Researcher: The target is an EthD family reductase from the Bacteroidota/Chlorobiota group, and the binder is an antibody Fv with heavy (HC) and light (LC) chains, each numbered sequentially.

Target: MVKLVAMYKTPSDIEMFEKHYFEKHMPLVDVIPGLIKSEVSKLKVLPGTESEYYMMTEMYYEDMDAFNAAMGSPEGKASARDLANFAKNRVDFFLGKVK

Starting binder: VH: DVQLQESGPSLVKPSQTLSLTCSVTGDSITRDAWSWIRKFPGNRLEYMGFVNQYGTAYYNPSLKSRISITRDTSKNQYYLDLNSVTTEDTATYYCANKQLYYWGQGTLVTVSA VL: DIVLTQSPATLSVTPGNSVSLSCRASQSVGNFLHWYQQKSHESPRLLIKYISTRNSGIPSRFSGSGSGTDFTLSINSVETEDFGMYFCQQGATIPYTFGGGTKLEIK

Co-folded model of the target and the binder:
């Protein structure tokens, strides 16, 4: 099992970011073929530490082949294009292998 | 392990709303997406729709004006409502997770006057 | 909607023989093609996911192959417990769709 992790940096307008994310972006993600599930976490910084990250999304796929097929799909491409509408240069992606 | 069980009436009259419950045990419904599927007489399967982990539902367009999938996270249940049923809605109804790995046992619903 | 056409509709086989079941998609479904078994009075059971990956606990006599629009479920040395309905399912495009099924029965 593999997961795509999106780490969103603190947006300048949190209300606008969340409105777009849950109303526009997540519907695009939910229809990506092969997506098993996604989990969204709002991040709280531990006392005495610093982070530029505000929110994390974990998106699960069966394996690398399913992930690559999903990202190459029209739905996968549409979700990637939508990032510029609410998180331009404010998101980092990681691909994790679930052990 | 995750278990799903359908419940609801076995007989519904035409023009009424068919309402079913799926009870989920072994995991929280807020951690996955959950589906309804039905099997008609003659072994035709139809995917009806799913509800995601936030309560947003996605429907088969052929049912869009009649179908609602909702949930109650406090009861760990999700629901199917199908409005304005006809005898053509007679089927065995299944709940399942979105991957279709875990299925309920199915419940036969007959639509008859 | 993506139509999945399964053939044959019914397949009669003597236990111990091998069979192949066909699923043809009306358009490409990538690798999002899965196979289910359903015995009388039971729920569907996932056999093969993503064309060729056996689900946990599925015997090695079941295998899947194909690409694009043409897919095959193979059962090597059919056992009496294998009789029932077999469905392919596509998860590429909403609405997800199932094939019409192949009934595997004893000859």
């Amino acid at each position: 099992m593999v997961k795509l992790v999106a780490m969103y940096k603190t947006p300048s307008d949190i209300e606008m970011f969340e409105k777009h994310y849950f109303e526009k972006h997540m519907p695009l993600v939910d229809v990506i073929p092969g997506l098993i599930k996604s989990e969204v976490s709002k991040l709280k910084v531990l006392p005495g530490t610093e982070s530029e990250y505000y929110m994390m999304t974990e998106m699960y796929y069966e394996d690398m082949d399913a992930f690559n097929a999903a990202m190459g799909s029209p739905e996968g491409k549409a979700s990637a294009r939508d990032l510029a509408n609410f998180a331009k240069n404010r998101v980092d992606f990681f691909l994790g292998k679930v052990k | 392990d995750v278990q799903l069980q359908e419940s609801g009436p076995s007989l519904v009259k035409p023009s009424q709303t068919l309402s079913l419950t799926c009870s989920v045990t072994g995991d929280s419904i807020t951690r996955d997406a959950w589906s309804w599927i039905r099997k008609f007489p003659g072994n035709r399967l139809e995917y009806m729709g799913f509800v995601n982990q936030y309560g947003t539902a996605y429907y088969n367009p052929s049912l869009k004006s009649r179908i609602s999938i909702t949930r109650d996270t406090s009861k760990n249940q999700y629901y199917l409502d199908l409005n304005s049923v006809t005898t053509e809605d007679t089927a065995t109804y299944y709940c399942a997770n979105k991957q279709l790995y875990y299925w309920g046992q199915g419940t036969l619903v007959t639509v008859s006057a | 909607d993506i139509v999945l056409t399964q053939s044959p509709a019914t397949l009669s086989v003597t236990p111990g023989n091998s069979v192949s079941l066909s699923c043809r998609a009306s358009q490409s479904v990538g690798n999002f093609l899965h196979w289910y078994q359903q015995k009388s009075h039971e729920s569907p059971r996932l056999l093969i996911k993503y064309i060729s990956t056996r689900n946990s606990g599925i015997p090695s006599r079941f295998s899947g192959s194909g690409s694009g629009t043409d897919f095959t479920l193979s059962i090597n040395s059919v056992e009496t417990e294998d009789f029932g309905m077999y469905f392919c399912q596509q998860g590429a495009t909403i609405p997800y769709t199932f094939g019409g099924g192949t009934k595997l029965e004893i000859k």

Where does it sit?

Modeller: Across the target's helix bearing M26, D30 and V31, the following loop, the strand from I36 to V40, and the stretch from E62 to A70. All structures and binding outcomes here are computational predictions, not experimental measurements.

Researcher: Round one makes HC Q53→H and LC F32→L. The glutamine hydrogen-bonds to target S38, and the phenylalanine lies against P33, G34, A69 and A70.

Modeller: The modelled interaction gets much weaker, with no reliable placement of the antibody. Either substitution could be responsible.

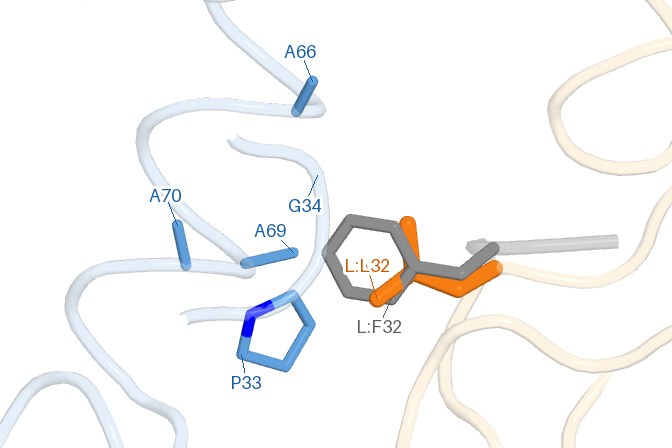
LC F32→L near target P33, G34, A66, A69 and A70, with the old side chain gray, the new one orange and target residues blue. The close-ups each come from a single predicted structure, whose polar contacts are dashed; the description keeps to bonds found in a majority of the models.

Researcher: What about HC F50→M and Y54→R with LC K49→F and G91→L? F50 grazes target D30, Y54 contacts M26 and V40, K49 salt-bridges to E62, and G91 skims P33 and G34.

Modeller: Predicted binding weakens sharply, and the pose is uncertain. Removing a salt bridge and putting charge on a hydrophobic patch are both plausible costs.

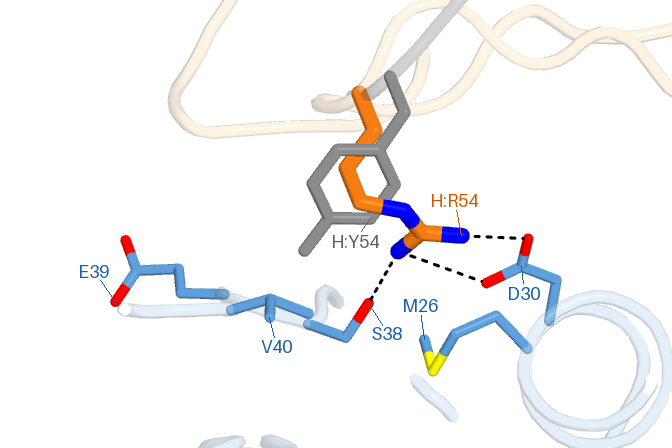
HC Y54→R near target M26, D30, S38, E39 and V40.

Researcher: Next come HC F50→H and Y101→R. F50 just reaches target D30, while Y101 hydrogen-bonds to E62.

Modeller: The computed interaction is far weaker. R101 forms a salt bridge with E62, but H50 has no stable contact, and HC K98 loses its hydrogen bond to the D30 backbone. The new charge pair apparently cannot offset the disruption.

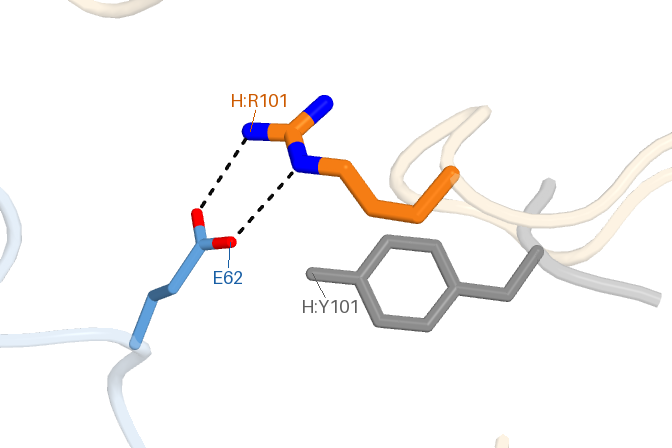
HC Y101→R near target E62.

Researcher: And HC F50→L, N52→R, Y58→W and Q99→N? F50 brushes target D30, N52 and Y58 hydrogen-bond to it, Y58 also covers P27 and V31, and Q99 rests on I36.

Modeller: This gives a much weaker modelled interaction and no dependable pose. Crowding around D30 is possible, but no single substitution can be blamed.

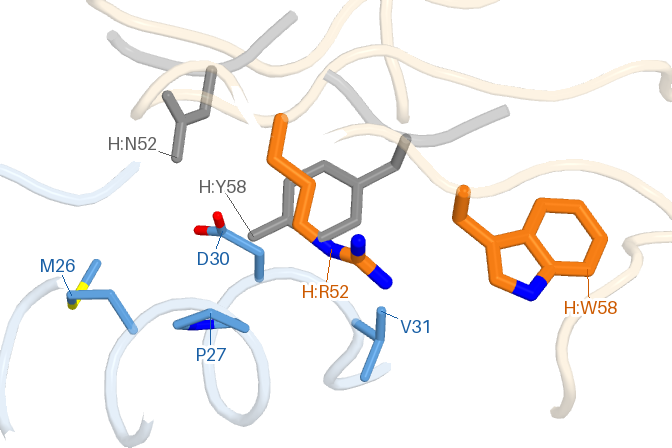
HC N52→R and Y58→W near target M26, P27, D30 and V31.

Researcher: How does LC F32→W fare alone, replacing the ring against target P33, G34, A69 and A70?

Modeller: Predicted binding gets weaker. Tryptophan keeps P33 and A69 but loses G34 and A70, suggesting that the larger ring fits this surface less well.

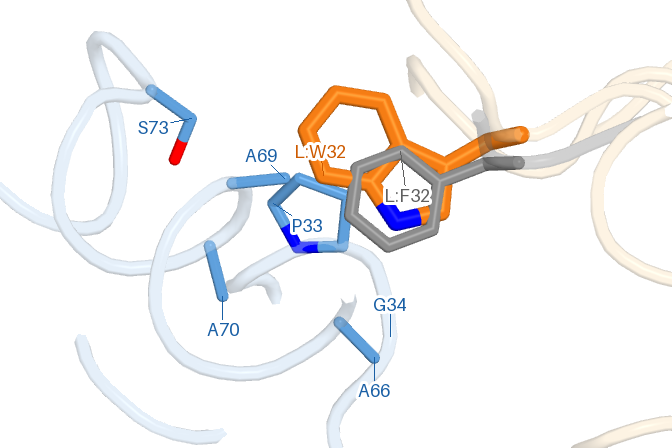
LC F32→W near target P33, G34, A66, A69, A70 and S73.

Researcher: LC A92 is at the fringe of target P33 and E75. What does A92→N do?

Modeller: The modelled interaction is essentially unchanged. Asparagine is just as peripheral, and the starting design remains the current lead.

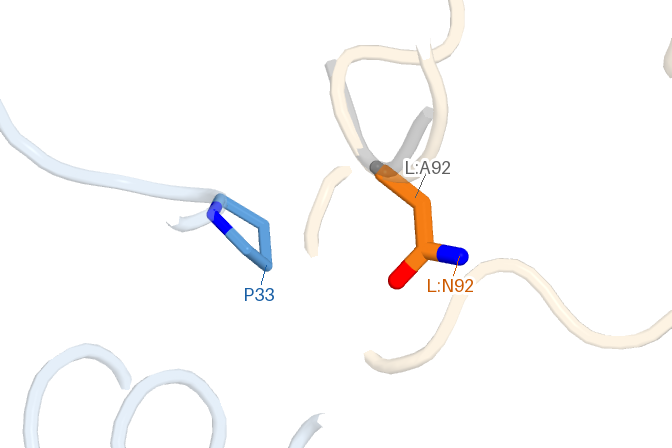
LC A92→N near target P33.

Researcher: Now HC R31→G and D32→T join LC N31→G and F32→M. R31 salt-bridges to target E39, and D32 grazes I36 and K37. N31 brushes D65, A66 and A69, beside F32 on its P33 patch.

Modeller: Together they weaken the computed interaction. T32 gains a hydrogen bond to the I36 backbone, but the salt bridge goes, LC G31 makes no lasting contact, and M32 misses A70. Those losses probably outweigh the gain.

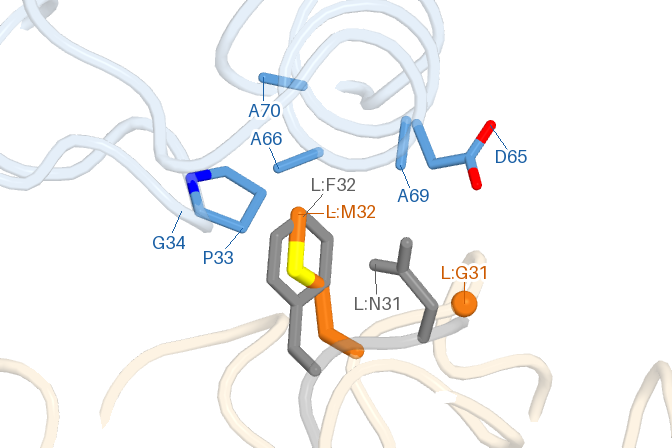
LC F32→M and N31→G near target P33, G34, D65, A66, A69 and A70.

Researcher: LC I94 sits against target V31. What happens with I94→V?

Modeller: The modelled interaction gets stronger, making this the current lead. Valine still contacts V31, while HC Y58 loses its contacts with P27 and D30, so the contacts offer no clear explanation.

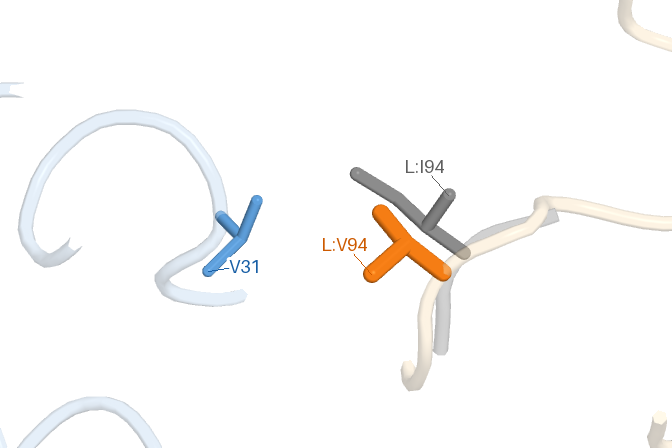
LC I94→V near target V31.

Researcher: And LC G91→S, where glycine skims target P33 and G34?

Modeller: Predicted binding is weaker. Serine makes the same faint contacts, leaving the cause unclear; the antibody loop may need glycine's flexibility or small size.

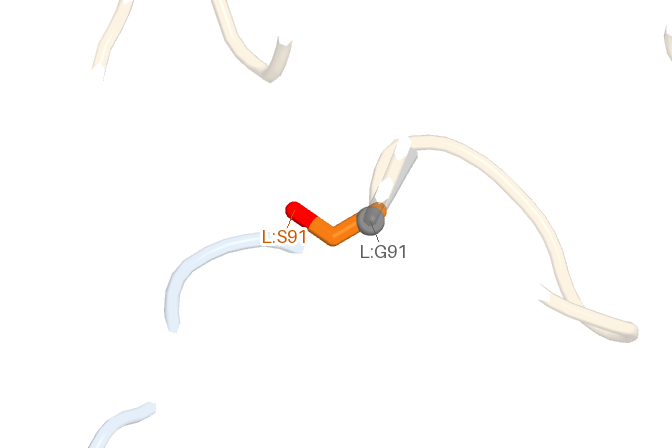
LC G91→S, with no target residue close enough to be drawn.

Researcher: This round combines HC D32→N with LC F32→L, Y50→W and V94→R. D32 grazes target I36, F32 covers P33, G34 and A69, Y50 lies on E62 and A66, and V94 meets V31.

Modeller: The computed interaction becomes much weaker, without a trustworthy pose. Arginine seems ill suited to hydrophobic V31, though its effect is not isolated.

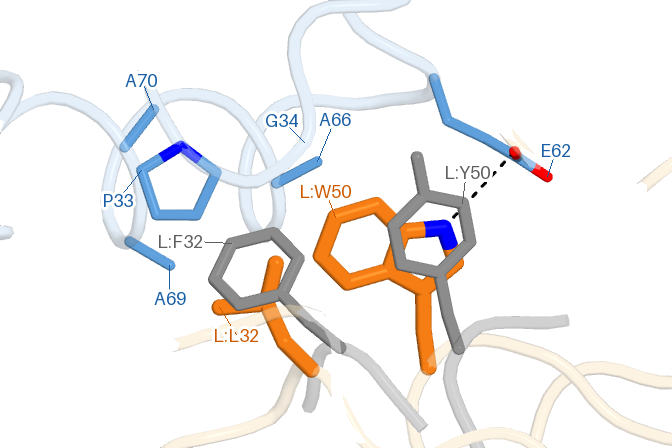
LC F32→L and Y50→W near target P33, G34, E62, A66, A69 and A70.

Researcher: What of HC F50→W with LC G91→L? F50 now rests on target D30, and G91 remains just within reach of P33 and G34.

Modeller: The pair weakens predicted binding. W50 contacts V31 as well as D30, while L91 adds nothing. Given the serine result, losing glycine may be the cost.

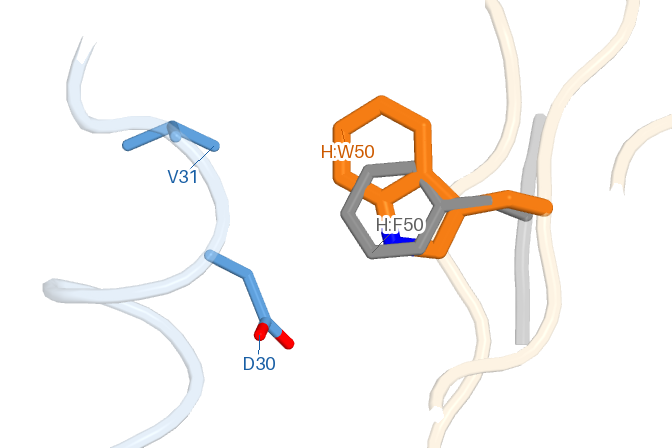
HC F50→W near target D30 and V31.

Researcher: LC Y96 lightly touches target D30 and V31. How does Y96→F compare?

Modeller: The modelled interaction weakens. Phenylalanine has no consistent target contact, so the hydroxyl's reach or polarity may help here.

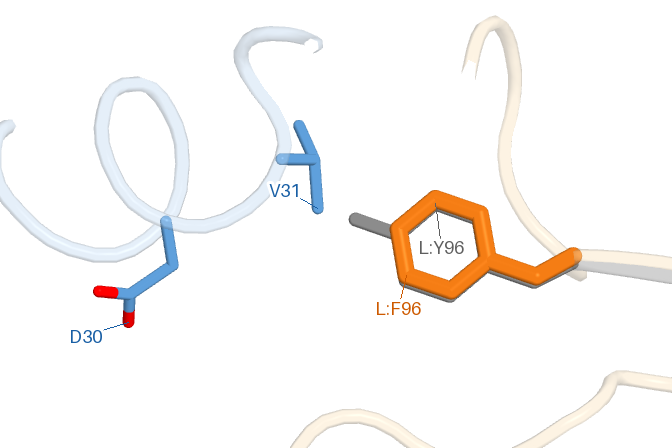
LC Y96→F near target D30 and V31.

Researcher: And LC N31→I, where asparagine brushes target D65, A66 and A69?

Modeller: Predicted binding gets stronger, and I31 joins V94 in the current lead. Isoleucine settles against A66 and A69, whose methyl groups probably suit a hydrophobic neighbour better than an amide.

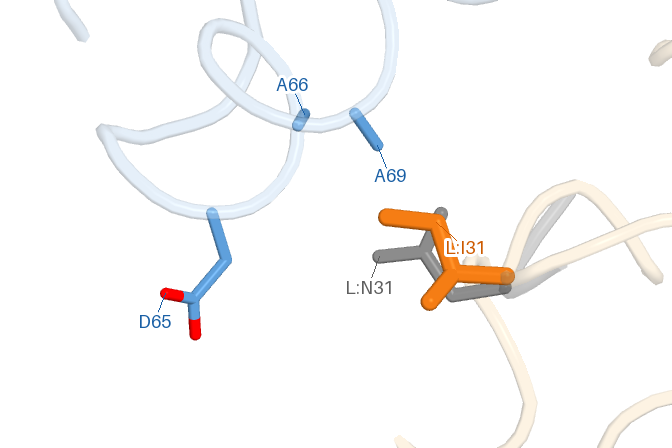
LC N31→I near target D65, A66 and A69.

Researcher: What does LC F32→L do by itself? The ring currently touches target P33, G34 and A69.

Modeller: It makes the computed interaction much weaker. Leucine keeps P33 and G34 but loses A69, and HC R31 loses its salt bridge to E39. Phenylalanine's flat shape seems to span this patch best. This substitution may also have contributed in the earlier combinations containing it.

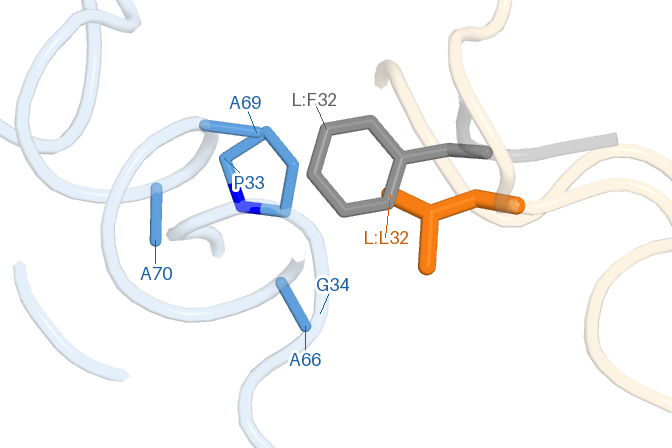
LC F32→L near target P33, G34, A66, A69 and A70.

Researcher: Next, HC Q99→N accompanies LC Y96→W. Q99 leans on target I36, and Y96 grazes D30 and V31.

Modeller: The modelled interaction strengthens, and both enter the current lead. The shorter N99 hydrogen-bonds to the backbone of L35 and I36, while W96 keeps the light contacts that phenylalanine lost. The new bonds may help, but the credit cannot be divided.

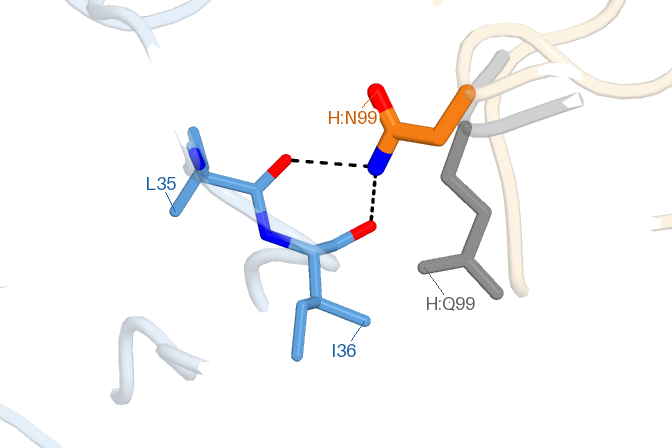
HC Q99→N near target L35 and I36.

Researcher: How about HC D32→Y, A33→F, Y54→L and N99→L? D32 skims target I36, and A33 has no regular contact. Y54 now touches F22 and V40, hydrogen-bonding to the V40 backbone, and N99 has its bonds to L35 and I36.

Modeller: Predicted binding grows stronger, so this becomes the current lead. Y32 lies along K37, and F33 reaches D30, L35, K37 and S38. L54 meets F22 and M26, and L99 covers G34 and I36. HC T56 and Y58 gain contact with M26 and V31 respectively, while LC I31 loses A66. Broader packing probably outweighs the lost hydrogen bonds, though no substitution is tested alone.

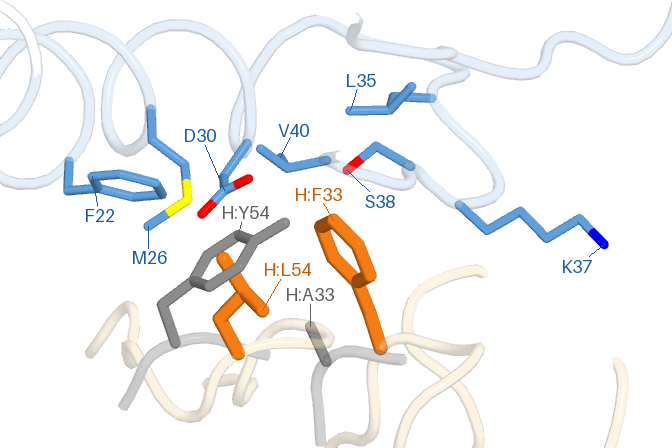
HC Y54→L and A33→F near target F22, M26, D30, L35, K37, S38 and V40.

Researcher: Which design is best overall?

Modeller: That one, with a much stronger modelled interaction than the start and a confidently predicted interface. It carries HC Y32, F33, L54 and L99, and LC I31, V94 and W96.

Final binder: VH: DVQLQESGPSLVKPSQTLSLTCSVTGDSITRYFWSWIRKFPGNRLEYMGFVNQLGTAYYNPSLKSRISITRDTSKNQYYLDLNSVTTEDTATYYCANKLLYYWGQGTLVTVSA VL: DIVLTQSPATLSVTPGNSVSLSCRASQSVGIFLHWYQQKSHESPRLLIKYISTRNSGIPSRFSGSGSGTDFTLSINSVETEDFGMYFCQQGATVPWTFGGGTKLEIK

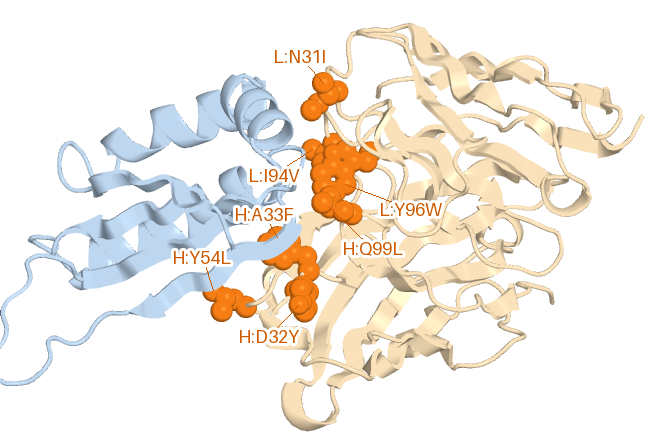
The whole final complex, with the target pale blue, the binder pale orange and side chains that differ from the start as orange spheres.

Researcher: So what does this target want from a binder?

Modeller: The predictions favor hydrophobic packing around retained polar contacts. Single substitutions support phenylalanine at LC 32 over target P33, G34 and A69, isoleucine at LC 31 against A69, and valine at LC 94 against V31. As a group, aromatics at HC 32 and 33 suit the surface around K37, with leucines at HC 54 for F22 and M26 and at HC 99 for G34 and I36.

The best design also keeps HC N52 hydrogen-bonded to target D30, HC Q53 to the S38 backbone, and HC K98 to the D30 and L35 backbone. HC Y101 and LC K49 engage E62. None of these is tested separately.

The predictions argue against leucine or tryptophan at LC 32, replacing LC G91, and phenylalanine at LC 96. Every round introducing arginine or replacing HC F50 also gives weaker modelled binding, though always alongside other substitutions.